The target was the ATP-dependent Clp protease adapter protein ClpS, from bacteria.

Target sequence: MSEVASQKQSATRTRKKSKTGEPSLYKVILLNDDYTTFDFVVSVLTGIFGKSVPEAVTITADVHHKGSGICGVFTRDIAETKVDMVTQSSKKAGFPLRCTIEKA

Starting nanobody sequence: DVQLVESGGGLVQAGGSLRLSCAASGFTFGTSYMYWGRQAPGKGREWVSGIYPGGGSAYYADSVKGRFTISRDNAKNTLYLQMNNLKPEDTALYYCARADTISLGGSYWGQGTQVTVSS

A model of the two together, with the target as the first chain:
């Protein structure tokens, strides 16, 4: 449902956008679901995002109580890599955990 | 068969203290992430404090740090919340919960115990 691709549209007819500044930053976001265990998400946050256990529990509590939680803020390449790592870890563990990015 | 029964709520003057208890049955308490939440009238739910299995790591919302202490006694299958220096803003229904999944629909909830702090 995210319209990430839409950001390229405003001037696509005529020229490519020049690169002039520092790369944009993106939030990596975990979404809640009824099946992924609390402990699995804590393990993702410590293992993939390098969070301490206290930080990981706090973020997982946000996912549980608020519907989503922010795992970190990264450049686009790194954010996309983190999403892929979460997706693959989730598939291997048999969970439907969803992970997205959002421009910061 | 899972039951969480909160007790220890009541009416207390500002600056006072209360100790809440949550008696747990029907599951393996010692391996579960447990938390306290609260809901004030007309407001959304707020998590208050959580405690990791084994009692080693405890976590607190900023609004209660330094005033509230969560603990657990795995031998008695009981979760506790010591609330000190209570403020009118702490008035709420307090409930304990077991977080199984990352969704509120995946938690088991107690019925709650009312805490009312008068000014």
């Amino acid at each position: 449902m995210s319209e990430v691709a839409s950001q390229k549209q405003s001037a696509t007819r005529t020229r490519k956008k020049s690169k002039t500044g520092e790369p944009s930053l993106y939030k990596v976001i975990l979404l809640n679901d009824d099946y992924t265990t609390f402990d699995f998400v804590v393990s993702v946050l410590t293992g993939i995002f390098g969070k301490s256990v206290p930080e990981a529990v706090t973020i997982t509590a946000d996912v549980h109580h608020k519907g989503s939680g922010i795992c970190g803020v990264f450049t686009r390449d790194i954010a996309e890599t983190k999403v892929d790592m979460v997706t693959q870890s989730s598939k291997k563990a048999g969970f439907p955990l969803r992970c997205t990015i959002e421009k910061a | 068969d899972v039951q969480l029964v909160e007790s220890g709520g009541g009416l207390v003057q500002a600056g006072g203290s209360l100790r809440l208890s949550c008696a747990a049955s029907g599951f393996t308490f010692g391996t579960s992430y447990m938390y306290w939440g609260r809901q004030a009238p007309g407001k959304g739910r707020e998590w208050v404090s959580g405690i990791y299995p084994g009692g080693g790591s405890a976590y607190y919302a900023d609004s209660v740090k330094g005033r509230f202490t969560i603990s657990r006694d795995n031998a008695k299958n009981t979760l506790y919340l010591q609330m000190n220096n209570l403020k009118p803003e702490d008035t709420a229904l307090y409930y304990c919960a077991r977080a199984d999944t990352i969704s509120l629909g995946g938690s088991y909830w107690g019925q709650g115990t009312q805490v009312t702090v008068s000014s």

All structures and binding changes were computed rather than measured, with each change reflecting how a model rated the variant's interface.

Design 1 changed S to A at position 57 and I to V at position 102 of the starting nanobody, the initial template. For this binder, predicted association with the target was disfavored relative to the template. Binder S57, in CDR2, had no stable contact, whereas I102, in CDR3, lay against target N32, D33, T36, V41 and V63 and shared a backbone hydrogen bond with T36. The variant could not be placed reliably on the target, and this design alone could not separate the two mutations.

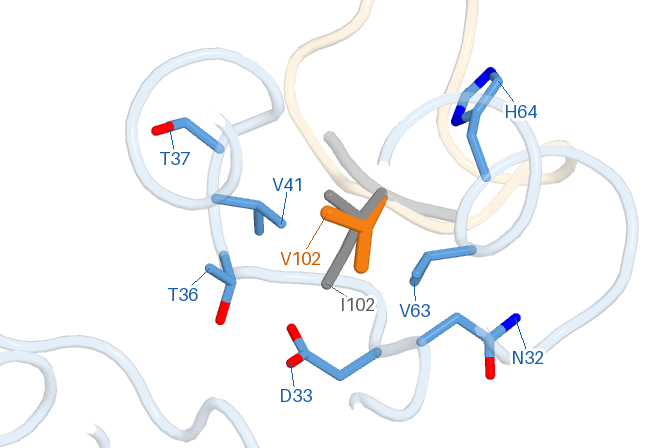
The I to V mutation at position 102 near target N32, D33, T36, V41 and V63, with the old side chain in gray, the new one in orange and target residues in blue. Dashes in these pictures mark polar contacts in a single prediction; some don't hold up in repeat predictions, and the text doesn't count them.

Design 2 changed only I to V at position 102. In short, the prediction was worse binding. Again no reliable binding mode emerged, so this mutation was enough to cause a loss without the change at position 57. Valine keeps the branching of isoleucine but is one carbon shorter, and it may have failed to fill the space beside target V41 and V63.

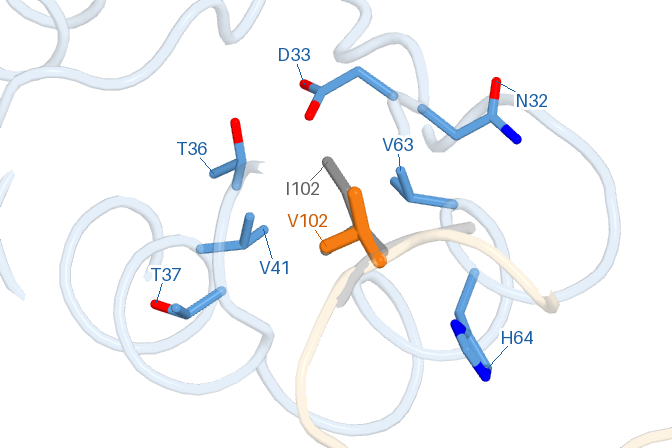
The I to V mutation at position 102, with target N32, D33, T36, V41 and V63.

Design 3 changed S to H at position 103, in CDR3. The complex was predicted to be less tight than that of the template. Binder S103 had hydrogen bonded to target D34 and rested against it, while its backbone bonded to target D33 and H64. The variant's placement was uncertain, but an imidazole ring may be too bulky for this closely bonded stretch of the loop.

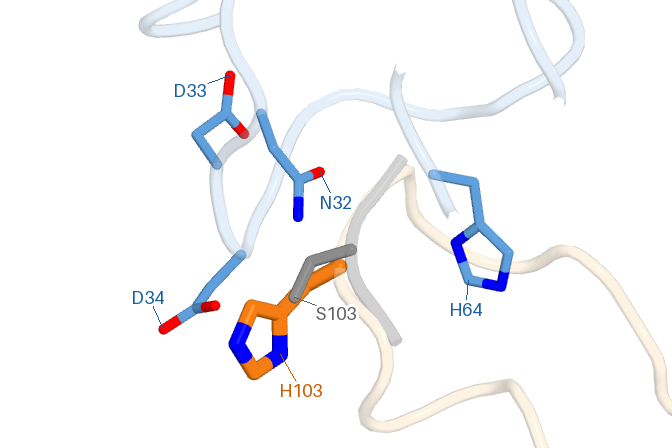
The S to H mutation at position 103, with target N32, D33, D34 and H64.

Design 4 changed Y to F at position 33, in CDR1. Modelled association was less favorable for this binder than for the template. Binder Y33 had packed against target F38 and V57, and no dependable arrangement was found for F33. Phenylalanine keeps the ring and lacks only the hydroxyl, so those packing contacts did not explain the loss.

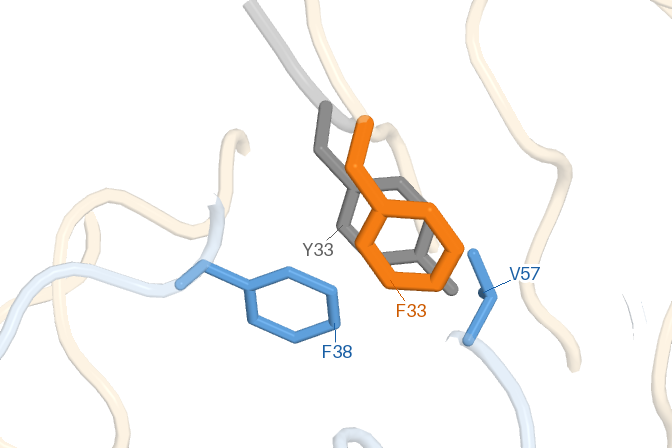
The Y to F mutation at position 33, with target F38 and V57.

Design 5 changed S to I at position 103. The expected result was weaker binding. The variant had no well-defined position on the target. Isoleucine cannot reproduce the serine side chain's hydrogen bonding, and its branched hydrocarbon was probably a poor neighbor for the acidic target residues D33 and D34.

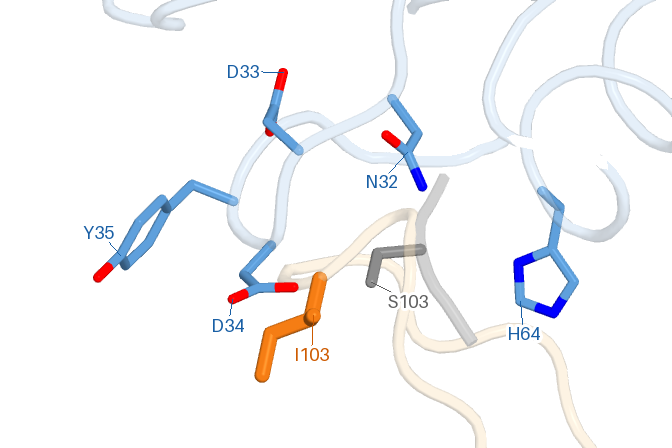
The S to I mutation at position 103, laid onto the template's pose, with target N32, D33, D34, Y35 and H64.

Design 6 changed Y to E at position 33. This variant was computed to bind less tightly than the template. Its contacts could not be assigned with confidence. The mutation removed the ring that had met target F38 and V57, and a carboxylate would plausibly suit neither those nonpolar side chains nor the nearby target D39.

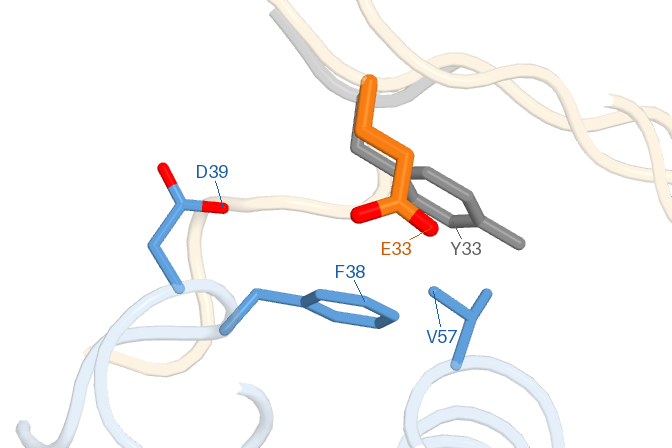
The Y to E mutation at position 33, laid onto the template's pose, with target F38, D39 and V57.

Design 7 changed S to T at position 103. For this binder, association was predicted to be disfavored relative to the template, which was still the starting sequence. No trustworthy bound geometry was obtained. Threonine retains a hydroxyl, which suggested that its extra methyl group interfered with the bonds that serine had made to target D33, D34 and H64.

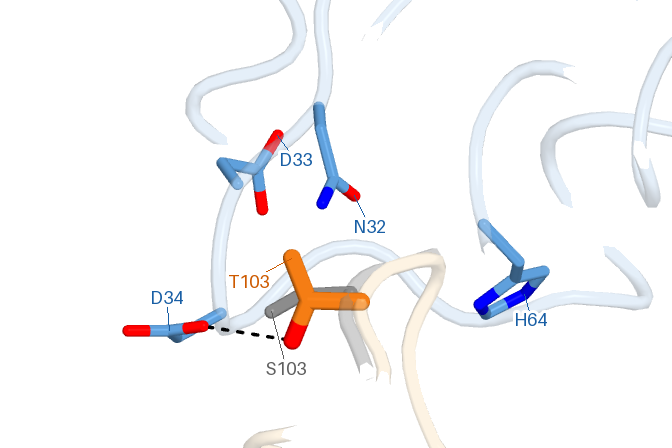
The S to T mutation at position 103, with target N32, D33, D34 and H64.

Design 8 changed P to K at position 53, in CDR2. In short, better binding was predicted. The proline had made no consistent contact, whereas K53 formed a salt bridge with target D39. The adjacent binder Y52 gained a hydrogen bond to D39 and packing against target F38 and D39, while binder A99 lost its contact with F38. The gain probably came from pairing a positive charge with this acidic helix residue, and removing the rigid proline may also have helped Y52 to settle. This design became the template.

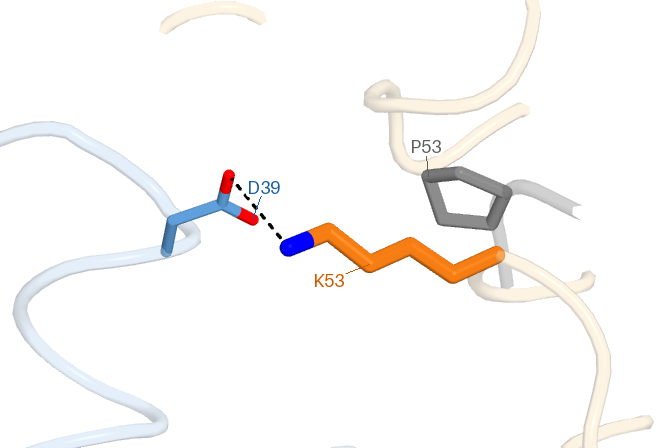
The P to K mutation at position 53, with target D39.

Design 9 changed G to R at position 105, in CDR3. The modelled complex was tighter than that of the template. Glycine had only grazed target D34, but arginine lay along it and formed a salt bridge, while binder Y33 lost its contact with target V57. A long, positively charged side chain appeared well suited to reaching this acidic target loop. The design became the template, carrying K53 and R105 forward.

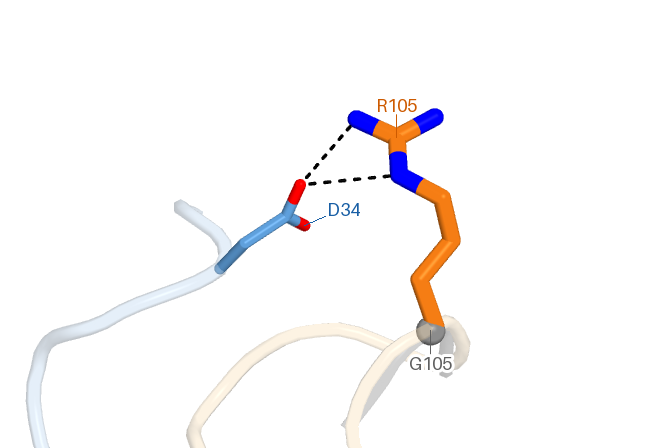
The G to R mutation at position 105, with target D34.

Design 10 changed Y to P at position 33 and Y to S at position 52. Predicted association for this binder was strongly disfavored relative to the template. Binder Y33 had contacted target F38 and hydrogen bonded to H65, and binder Y52 had covered target F38 and V57 and hydrogen bonded to D39. The variant could not be positioned with confidence. Losing both rings probably stripped much of the packing around F38, and proline may have distorted CDR1, but the effects were not separated.

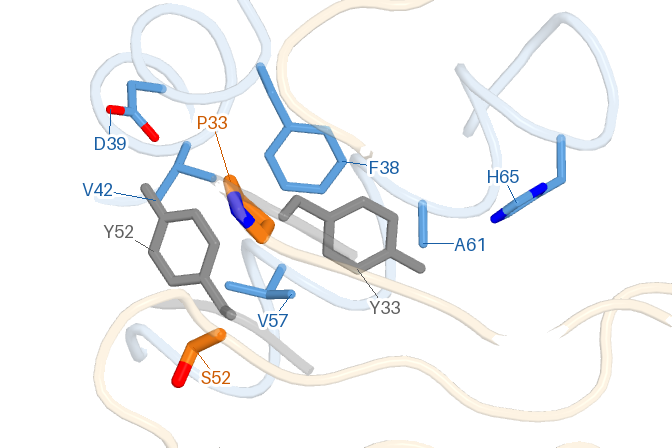
The Y to P mutation at position 33 and Y to S mutation at position 52, laid onto the template's pose, with target F38, D39, V57 and H65.

Design 11 changed Y to F at position 33 and R to G at position 105. The prediction was much worse binding. F33 touched target F38 and D39 but lacked the tyrosine's hydrogen bond to target H65, and G105 gave up the packing and salt bridge with target D34. Binder A99 regained contact with F38 as binder Y52 lost it. Both mutations plausibly contributed, in keeping with designs 4 and 9, although their shares here were unknown.

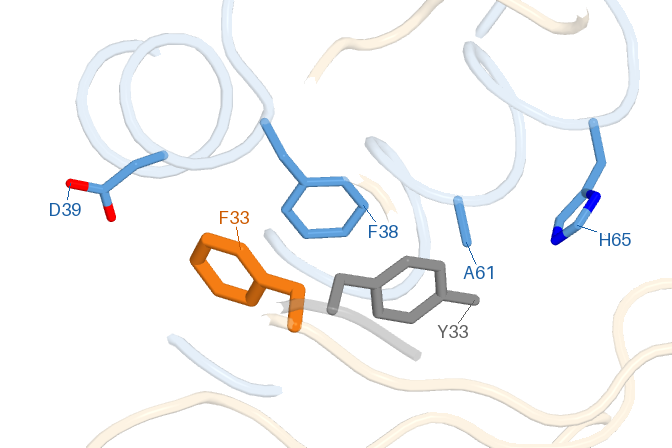
The Y to F mutation at position 33, with target F38, D39, A61 and H65.

Design 12 changed D to L at position 100 and S to D at position 107, both in CDR3. The variant was predicted to bind more tightly than the template. Binder position 100 only brushed target T37 and F38 before and after, and D107 hydrogen bonded to target H64 as serine had. Elsewhere, binder S57 gained contact with target V57, and binder Y59 with target T58. Binder Y33 lost its hydrogen bond to target H65, binder Y35 its packing there, and binder T101 its backbone bond to target H64. A carboxylate may be a better partner for histidine, and removing the charge at position 100 may have helped near an acidic surface, but this comparison could credit neither alone. Both mutations joined K53 and R105 in the new template.

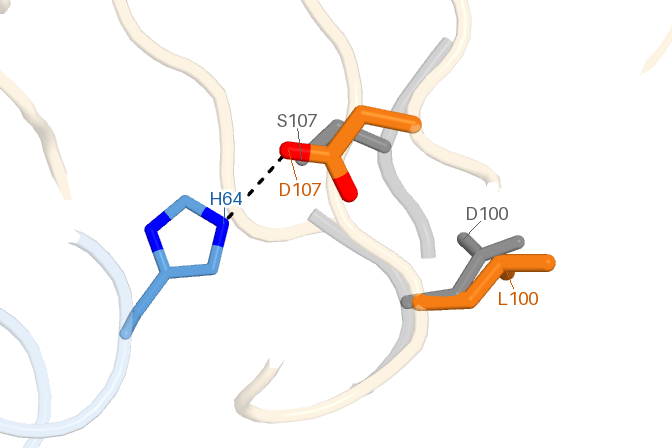
The D to L mutation at position 100 and S to D mutation at position 107, with target H64.

Design 13 changed I to M at position 102. For this binder, computed association was far less favorable than for the template. Methionine kept the backbone bond to target T36 and the packing against N32, T36, V41 and V63. It lost target D33, reached F38 and T60, and added a backbone bond to N32. Binder Y35 shifted from target H64 to H65, and binder T101 regained its bond to H64. The contacts alone did not explain so large a loss, although a flexible, unbranched chain may fit this pocket less snugly than isoleucine.

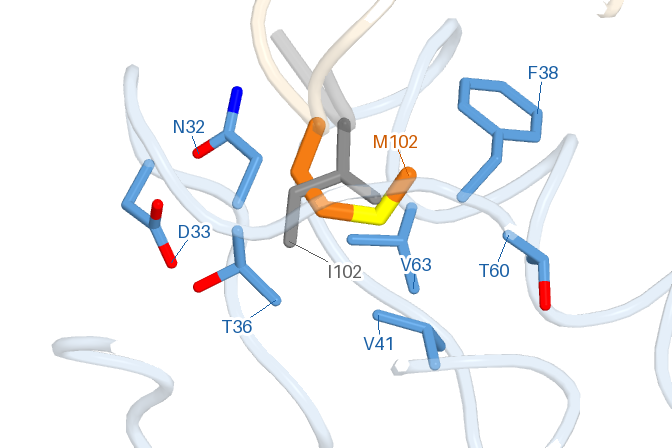
The I to M mutation at position 102, with target N32, D33, T36, F38, V41, T60 and V63.

Design 14 changed S to T at position 103, this time in the template from design 12. In brief, weaker binding was expected. T103 rested against target D33 and D34 but lost both the backbone bond to D33 and the hydrogen bond to D34. Binder Y33 and Y35 recovered their contacts with target H65, evidently without making up the difference. Together with the histidine and isoleucine results, this suggested that the site needed a side chain as small as serine to keep its hydrogen bonds aligned.

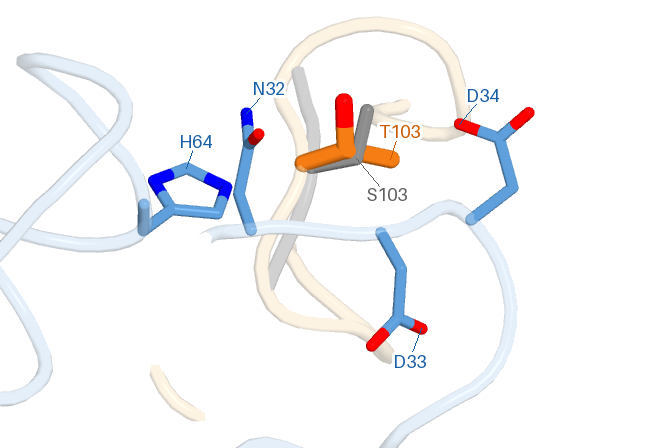
The S to T mutation at position 103, with target N32, D33, D34 and H64.

Design 15 changed D to S at position 107, leaving L100 in place. The complex was predicted to be much less tight than that of the template. Serine still hydrogen bonded to target H64. Binder Y59 lost its packing against target A61 and its bond to D62, and replaced binder S57 against target V57. Binder T101 and S103 gained hydrogen bonds to target D34 and H64, respectively. This reversal isolated D107 as important in the presence of L100, perhaps because a charged acceptor holds H64 more firmly. It did not establish whether L100 was itself useful.

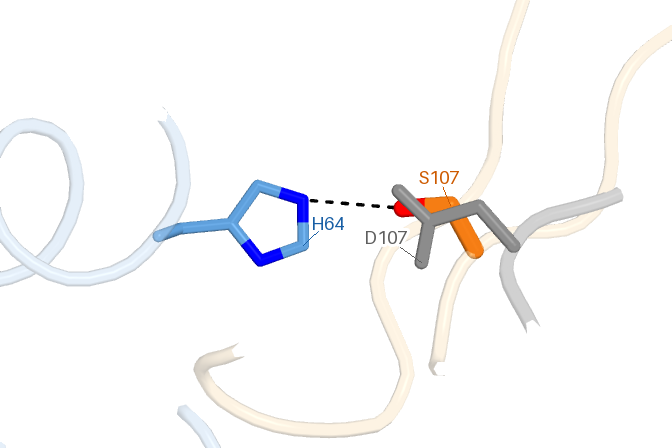
The D to S mutation at position 107, with target H64.

Design 16 changed I to Q at position 102. Modelled association for this binder was heavily disfavored relative to the template. Glutamine kept the backbone bond to target T36 and added hydrogen bonds with L31, D33 and H64, but no longer packed against T36 or V63. Binder Y52 gained contact with target V53, and binder Y59 lost its bond to target D62. The new bonds probably could not repay the cost of burying a polar amide and giving up nonpolar packing.

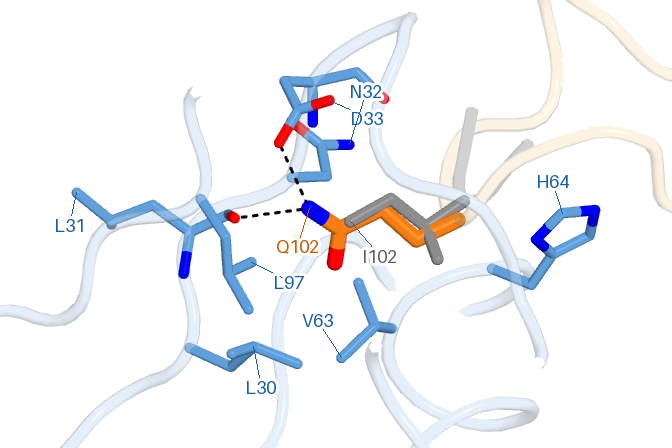
The I to Q mutation at position 102, with target L31, N32, D33, V63 and H64.

Design 17 changed I to Y at position 102. The predicted outcome was much weaker binding. Tyrosine retained the isoleucine's partners, extended to target L31 and L97, and added hydrogen bonds with L31, N32, D33 and H64. However, binder S103 lost its backbone bond to target D33, binder Y59 lost its bond to target D62, and binder Y35 moved from target H64 to H65. The large ring may have been accommodated only at the expense of the surrounding interface.

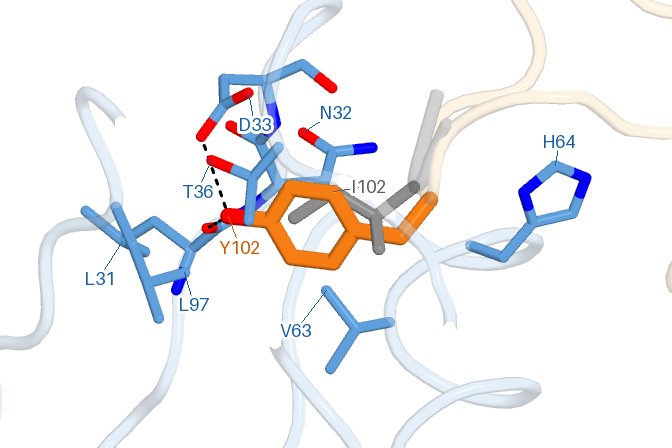
The I to Y mutation at position 102, with target L31, N32, D33, T36, V63, H64 and L97.

Design 12 was the best overall, combining P to K at position 53, D to L at position 100, G to R at position 105 and S to D at position 107. It was predicted to bind far better than the starting nanobody, and its interface was modelled with moderate confidence.

Final sequence: DVQLVESGGGLVQAGGSLRLSCAASGFTFGTSYMYWGRQAPGKGREWVSGIYKGGGSAYYADSVKGRFTISRDNAKNTLYLQMNNLKPEDTALYYCARALTISLRGDYWGQGTQVTVSS

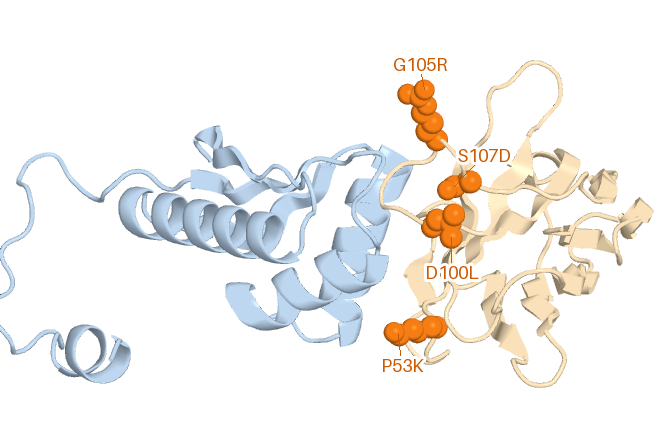
The whole final complex, with the target in pale blue, the binder in pale orange and the side chains that differ from the start as orange spheres.

Overall, the predictions favored a binder that placed I102 among target N32, D33, T36, V41 and V63, with a small, hydrogen-bonding S103 beside it. Around this core they favored long, positively charged side chains facing the target's aspartates, K53 for D39 and R105 for D34, and an aspartate at position 107 for target H64. Tyrosine was preferred at binder position 33, against target F38. Binder Y52 bonded to target D39 and covered V42 and V57, although it was never mutated alone. Binder Y35, W47, Y59, A99 and L104 lined the target helix around H64 and H65 but were not varied, and the value of L100 remained unresolved.

The predictions disfavored shorter, more flexible, polar or aromatic replacements for I102, larger side chains at position 103, phenylalanine or glutamate at position 33, and a return to serine at position 107. They rewarded charge pairing from positions that had little contact with the target, whereas extra contacts gained by altering the already fitted core did not improve predicted binding.